# A minibinder against the helical face of Q553D3

The starting design was a 95-residue minibinder whose four-stranded sheet lay across a mostly helical surface of its target, the protein with UniProt accession Q553D3. Binding was never measured; every structure and outcome described here came from computational prediction.

Target sequence: NRFKSVNELYSTELSYLNSLLILRDFYFIPMEVEARVTKLFKSEEINKVFSNLKSILQISTEITHLLEERLSVSPVKIGDIFVKFAPIFKIYVEYVNNFDKVAPQLKAMTENPQSKKFFSEQRNKSRVATDINSLLIMPVQRCPRYELLLREILKHTQEDHVEFKNIKSAYESIKDINKYINDR

Starting design: GSRVKILVFVMGDSPEKLREFAERVIEEARKLAEKLGGKITVVVTEDGNRLLIVITVEGLTPEEAKEIAERLKELAEELAKKLGLEVYIIVEIEK

Modelled complex:
């Protein structure tokens, strides 16, 4: 039903945001500290691994906050959020195009035993069983998943529902963005 | 009171023009918030040739929230055009 599909959009956005926060707090920031203090990493290596993660994280933060506010009010209206954010999702192109370079870069870095130990220690601190590669792929998968989630919401939204027009517009906008990302 | 959040995502090839854009938009936001008695918070995220500026103003009437949102959106759009920057603006008014 519609309620279930809207809740799934929110719950997966929150999970996505939490994964991005793990990337920032247990990998990106500590790696920048090590680059400055011990020279274990070079800035160019860190930038190659994380790309424009900071922008993606901030966008997910704002989407999560807006969804929480909208879910607390009846009737629930969330389509306009994605219509408004769709043009901004163009930044995902940079992340997606860089992603083929990430795994080889991480492999090269972990040939150094000190770096391998660093990643193992940070994974333990994060208390997440998932390795960094599994976290880094999540932005690659997010926009396609928005399309599927919005399609399900639209499927359960009657044409006379107050949200029909906005959900349809959101779905079409995200579909166009996914085509844009795929063509680049 | 009402709260307005204005997200300004701006990009371009000139760090100097991006900095000028941010400074002028934030300055105007601060002036408007002070004039209307609102409490302002500004968060700037810089990432390569992109800036995300999140402006939050609290303690406004609904009419004041709409006014500041419209004026900042107009300024940001005009300034981006003048400076040759691409801009996307999202306005959210609560209560």
């Amino acid at each position: 039903n519609r309620f279930k599909s809207v809740n799934e959009l929110y719950s997966t956005e929150l999970s996505y945001l939490n994964s991005l926060l793990i990337l920032r707090d247990f990998y990106f920031i500590p790696m920048e500290v090590e680059a400055r203090v011990t020279k274990l990493f070079k800035s160019e290596e860190i930038n190659k691994v994380f790309s424009n993660l900071k922008s993606i994280l901030q966008i997910s933060t704002e989407i999560t906050h807006l969804l929480e506010e909208r879910l607390s009010v009846s009737p629930v209206k969330i389509g306009d959020i994605f219509v408004k954010f769709a043009p901004i999702f163009k930044i995902y192109v940079e992340y997606v195009n860089n992603f083929d370079k990430v795994a080889p870069q991480l492999k090269a870095m972990t040939e150094n035993p000190q770096s391998k130990k660093f990643f193992s220690e940070q994974r333990n601190k994060s208390r997440v069983a998932t390795d960094i590669n599994s976290l880094l792929i999540m932005p690659v998968q997010r926009c396609p998943r928005y399309e599927l989630l919005l399609r399900e919401i639209l499927k359960h939204t009657q044409e006379d529902h107050v949200e029909f027009k906005n959900i349809k517009s959101a779905y079409e906008s995200i579909k166009d963005i996914n085509k844009y990302i795929n063509d680049r | 009171g009402s709260r307005v959040k204005i997200l300004v995502f701006v990009m371009g090839d000139s760090p100097e023009k991006l900095r000028e854009f941010a400074e002028r938009v934030i300055e105007e936001a601060r002036k408007l918030a002070e004039k209307l008695g609102g409490k302002i918070t500004v968060v700037v995220t810089e990432d390569g040739n992109r800036l995300l500026i999140v402006i939050t103003v609290e303690g406004l009437t609904p009419e004041e929230a709409k006014e500041i949102a419209e004026r900042l959106k107009e300024l940001a759009e005009e300034l981006a055009k003048k400076l040759g920057l691409e801009v996307y603006i999202i306005v959210e008014i609560e209560k």

At the centre, binder L7, F9, Y88 and I90 covered a hydrophobic patch formed by target F85, P87, I88 and I91, while binder L52 and V54 rested against target Q58 and E62. Around them, binder R3, K5, R50 and E92 formed salt bridges with target E69, E62, E94 and R70, respectively. At one edge, binder E46 and D47 hydrogen-bonded to target K54 and S55.

## F9I+V54M

The F9I+V54M variant scored about level with the starting design. I9 kept target I88 but traded I91 for I59, and M54 lay against target E62 as valine had. Binder L7 lost its packing, while R50 picked up target I91, so gains and losses may have cancelled. The starting sequence remained the working design.

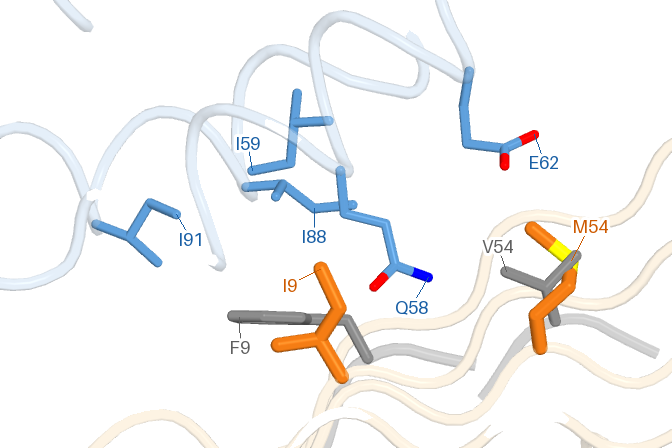
F9I+V54M near target Q58, I59, E62, I88 and I91, with old side chains in gray, new ones in orange and target residues in blue. Each close-up shows one of several predicted models, with close polar atoms joined by dashes; only those that persist from model to model count as bonds in the text.

## L7Y+F9I

L7Y+F9I was strongly disfavored by the calculation. Both original side chains had touched the hydrophobic patch, but the mutated binder could not be placed reliably. Since I9 had been tolerated alongside M54, suspicion fell on tyrosine, whose hydroxyl is costly to bury, although it was not tested alone. The pair was dropped.

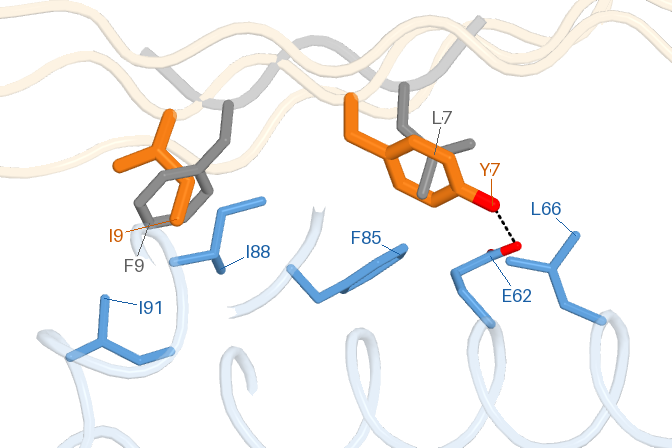
L7Y+F9I with target E62, L66, F85, I88 and I91.

## F9L

With F9L, the design was predicted to bind more tightly. Leucine touched target I88 and I91 just as phenylalanine had. Elsewhere, binder K5, T45 and V54 gained packing against target E62, K54 and Q58, respectively, though binder Y88 left target I88. The smaller side chain may have let the sheet settle more snugly. This variant became the working design.

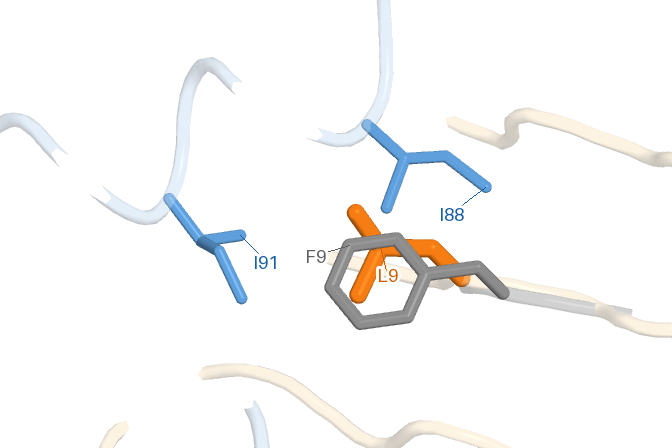
F9L beside target I88 and I91.

## L9I+T45W

L9I+T45W scored far below the working design. L9 had contacted target I88 and I91, and T45 target K54, but the variant gave no trustworthy arrangement to compare. Tryptophan may have crowded the edge, or isoleucine may have fitted the patch poorly. Neither was kept.

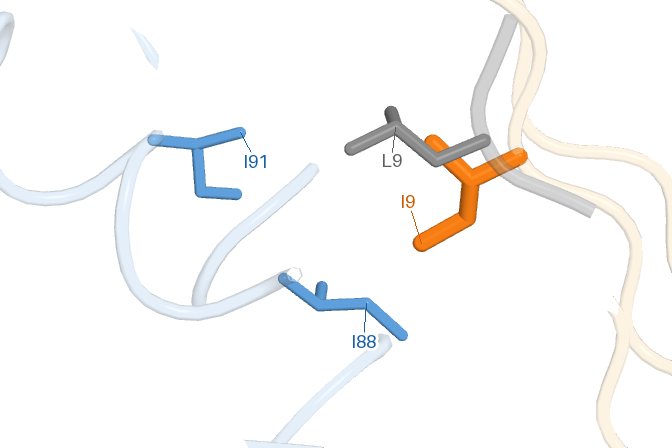
The L9I mutation of this pair, with target I88 and I91.

## L9I+V43R

The modelled interface deteriorated with L9I+V43R. I9 again exchanged target I91 for I59 while retaining I88. V43 had only grazed target Q58, and R43 merely brushed Q58 and E62 without forming a salt bridge. The packing that binder K5 and T45 had gained with F9L disappeared, and the working design stood.

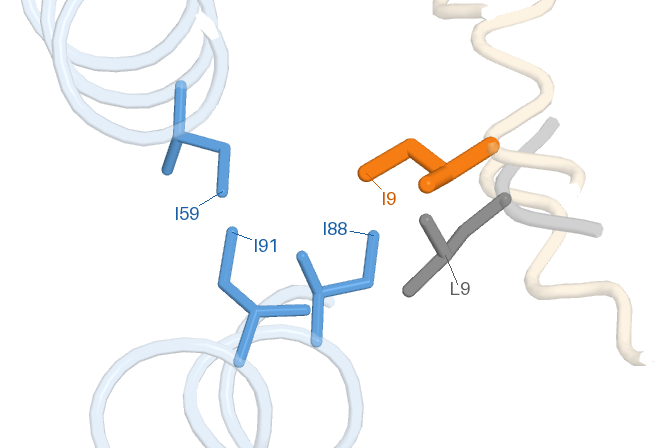
L9I among target I59, I88 and I91.

## L9I+V54T

L9I+V54T was predicted to diminish binding. Position 9 went from firm contact with target I88 and I91 to glancing contact with I59 and I88. Valine had leaned on target Q58 and E62, whereas the more polar T54 scarcely reached Q58. Looser packing at both sites offered a plausible explanation, and the variant was set aside.

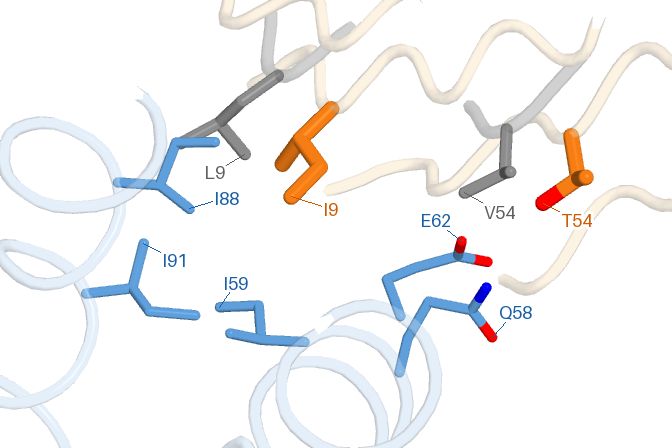
L9I+V54T with target Q58, I59, E62, I88 and I91.

## L9M+M11E

L9M+M11E was favored by the calculation. M11 had no stable partner, but E11 formed a salt bridge with target K90. M9 kept target I88 and shifted from I91 to that same lysine, while binder R50 took up target I91. Engaging K90 may have outweighed the salt bridges lost by binder R3 and R50, though the two mutations' contributions could not be separated. Both entered the working design.

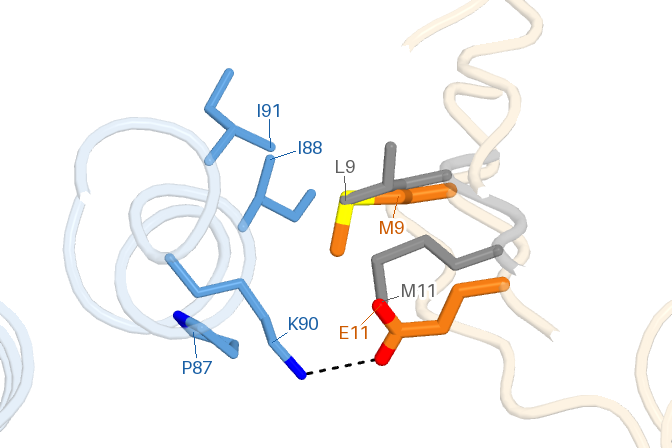
L9M+M11E beside target P87, I88, K90 and I91.

## D47Y+I90D+E94Y+K95H

The D47Y+I90D+E94Y+K95H variant was predicted to bind far more weakly. Y47 lay against target S51, N52 and E94 but lacked aspartate's hydrogen bonds to N52 and S55. D90 gained a salt bridge with target K84, yet lost I88 and brought a charge against F85. Binder Y94 made only faint contacts where glutamate had rested on target E69, and H95 lost lysine's marginal touch there. The missing hydrogen bonds and the charge on the hydrophobic patch were likely costs. All four mutations were discarded.

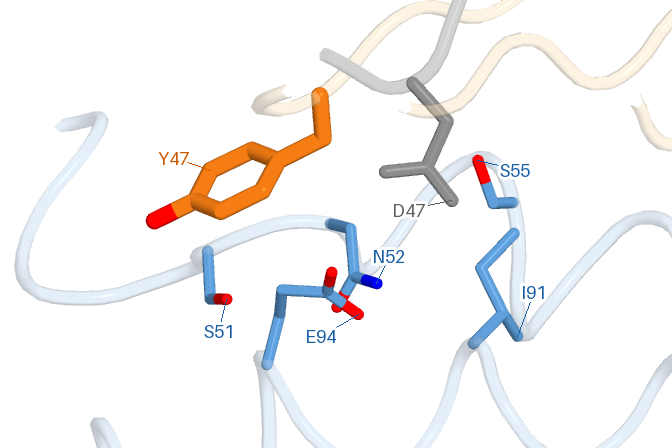
D47Y with target S51, N52, S55, I91 and E94.

## E11Q+E46K+V54N+E94H

With E11Q+E46K+V54N+E94H, the modelled interface deteriorated sharply. Q11 lost the salt bridge to target K90, and K46 lost a light contact with target S55. N54 replaced valine's packing with a hydrogen bond to target E62, while H94 replaced a like-charge pairing with a hydrogen bond to target E69. These new bonds apparently could not offset the losses, and nothing was carried forward.

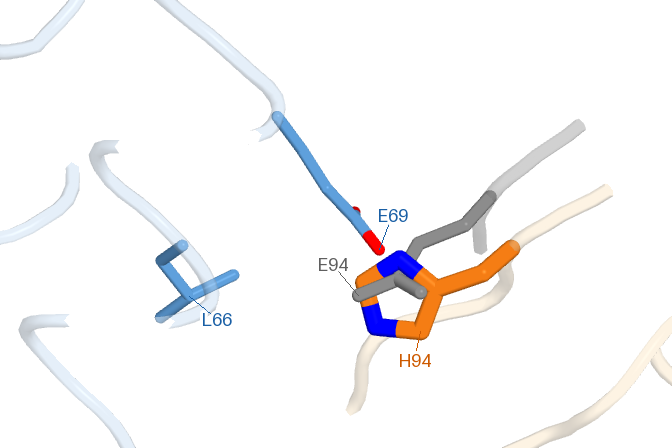
Binder mutation E94H near target L66 and E69.

## K5R+V8I+L52F+E94R

K5R+V8I+L52F+E94R scored slightly above the working design. R5 preserved the salt bridge to target E62 and reached H65. F52 added target Q58 to leucine's contacts with S55 and I59. R94 still lay against target E69, now without charge repulsion, and position 8 stayed out of contact. Binder R3 also regained its salt bridge, and M9 moved from target K90 back to I91. Broader coverage and better charge matching may both have contributed to the small gain. All four mutations joined the working design.

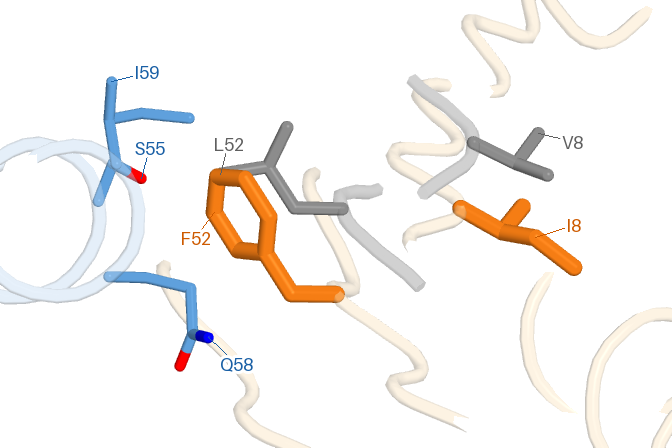
L52F and V8I, shown with target S55, Q58 and I59.

## E58K+L60V

E58K+L60V left predicted binding essentially unchanged. Neither binder position, both on the third strand, engaged the target before or after, which probably explained why even a charge reversal mattered so little. The mutations were not retained.

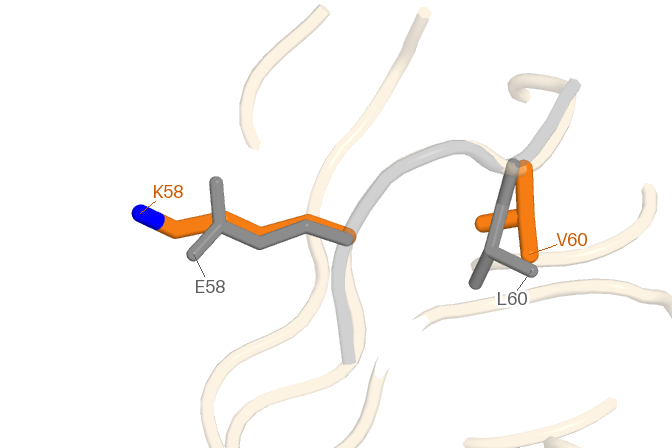
E58K+L60V, with no target residue near enough to be drawn.

## T45L

T45L was disfavored by the calculation. Threonine had hydrogen-bonded to target Q58; leucine, lacking a hydroxyl, leaned on target K54 instead. Neighbouring binder E46 also lost its backbone hydrogen bond to K54. This single mutation suggested that polar bonds were worth more at this edge than added hydrophobic bulk, and T45 stayed.

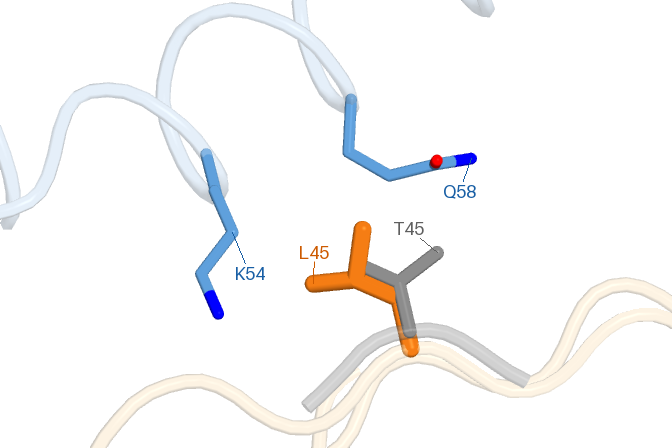
T45L beside target K54 and Q58.

## L7F+T61S+V91D

L7F+T61S+V91D scored about the same as the working design. F7 met target E62 and F85 as leucine had, loop position 61 remained out of contact, and position 91 still only skimmed target K84. An aromatic ring therefore seemed tolerable at position 7, at least in this background. The variant was not adopted.

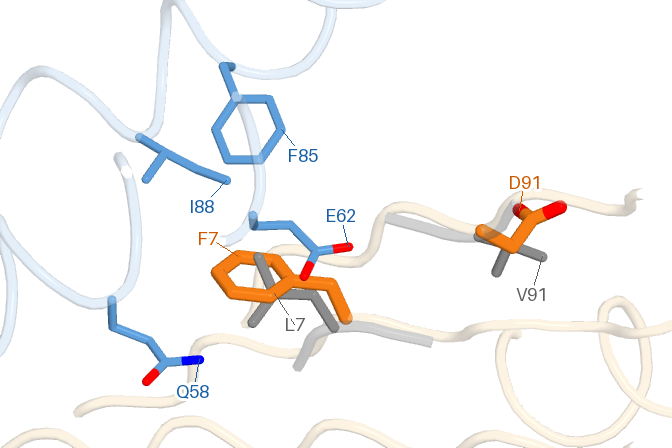
L7F and V91D with target Q58, E62, F85 and I88.

## V57I+V91E

The calculation was indifferent to V57I+V91E. Binder position 57 had no lasting target contact with either side chain, and E91, like valine, only brushed target K84. As with D91, a nearby opposite charge did not produce a salt bridge. The working design was unchanged.

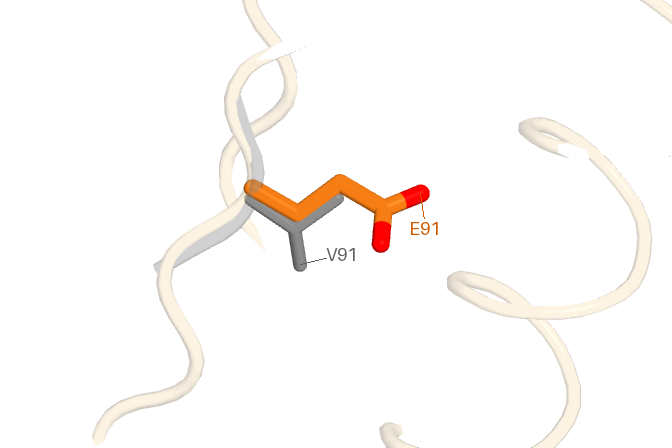
V91E, with no target residue within drawing distance.

## The final design

The best design was the one reached with K5R+V8I+L52F+E94R. In all it carried K5R+V8I+F9M+M11E+L52F+E94R. It scored far above the start, and its interface was predicted with confidence.

Final design: GSRVRILIMVEGDSPEKLREFAERVIEEARKLAEKLGGKITVVVTEDGNRLFIVITVEGLTPEEAKEIAERLKELAEELAKKLGLEVYIIVEIRK

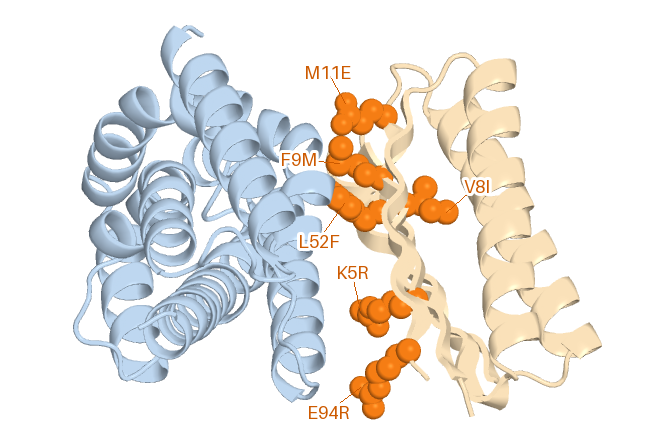
The whole final complex, with the target in pale blue, the binder in pale orange and side chains that differ from the start as orange spheres.

## What this target wants from a binder

The predictions favored a hydrophobic centre, with binder positions 7, 9, 88 and 90 covering target F85, P87, I88 and I91. At position 9, leucine outscored phenylalanine, and methionine served well alongside E11. Position 7 accepted leucine or phenylalanine. Nearby, binder F52 and V54 covered the target helix from S55 to E62.

Around that centre, the predictions favored complementary charges: basic binder residues at 3, 5 and 94 facing target E62 and E69, and glutamates at 11 and 92 facing target K90 and R70. Small hydrogen-bonding side chains at binder 45 and 47 suited target Q58 and S55.

The predictions argued against leucine at binder position 45. Less certainly, because these came in combinations, they also argued against isoleucine at 9, tyrosine at 7, bulky aromatics at 45 or 47, polar residues at 54, a charge at 90 and removal of the charge at 11. Mutations at binder 57, 58, 60, 61 and 91, which had little or no contact with the target, brought no predicted benefit.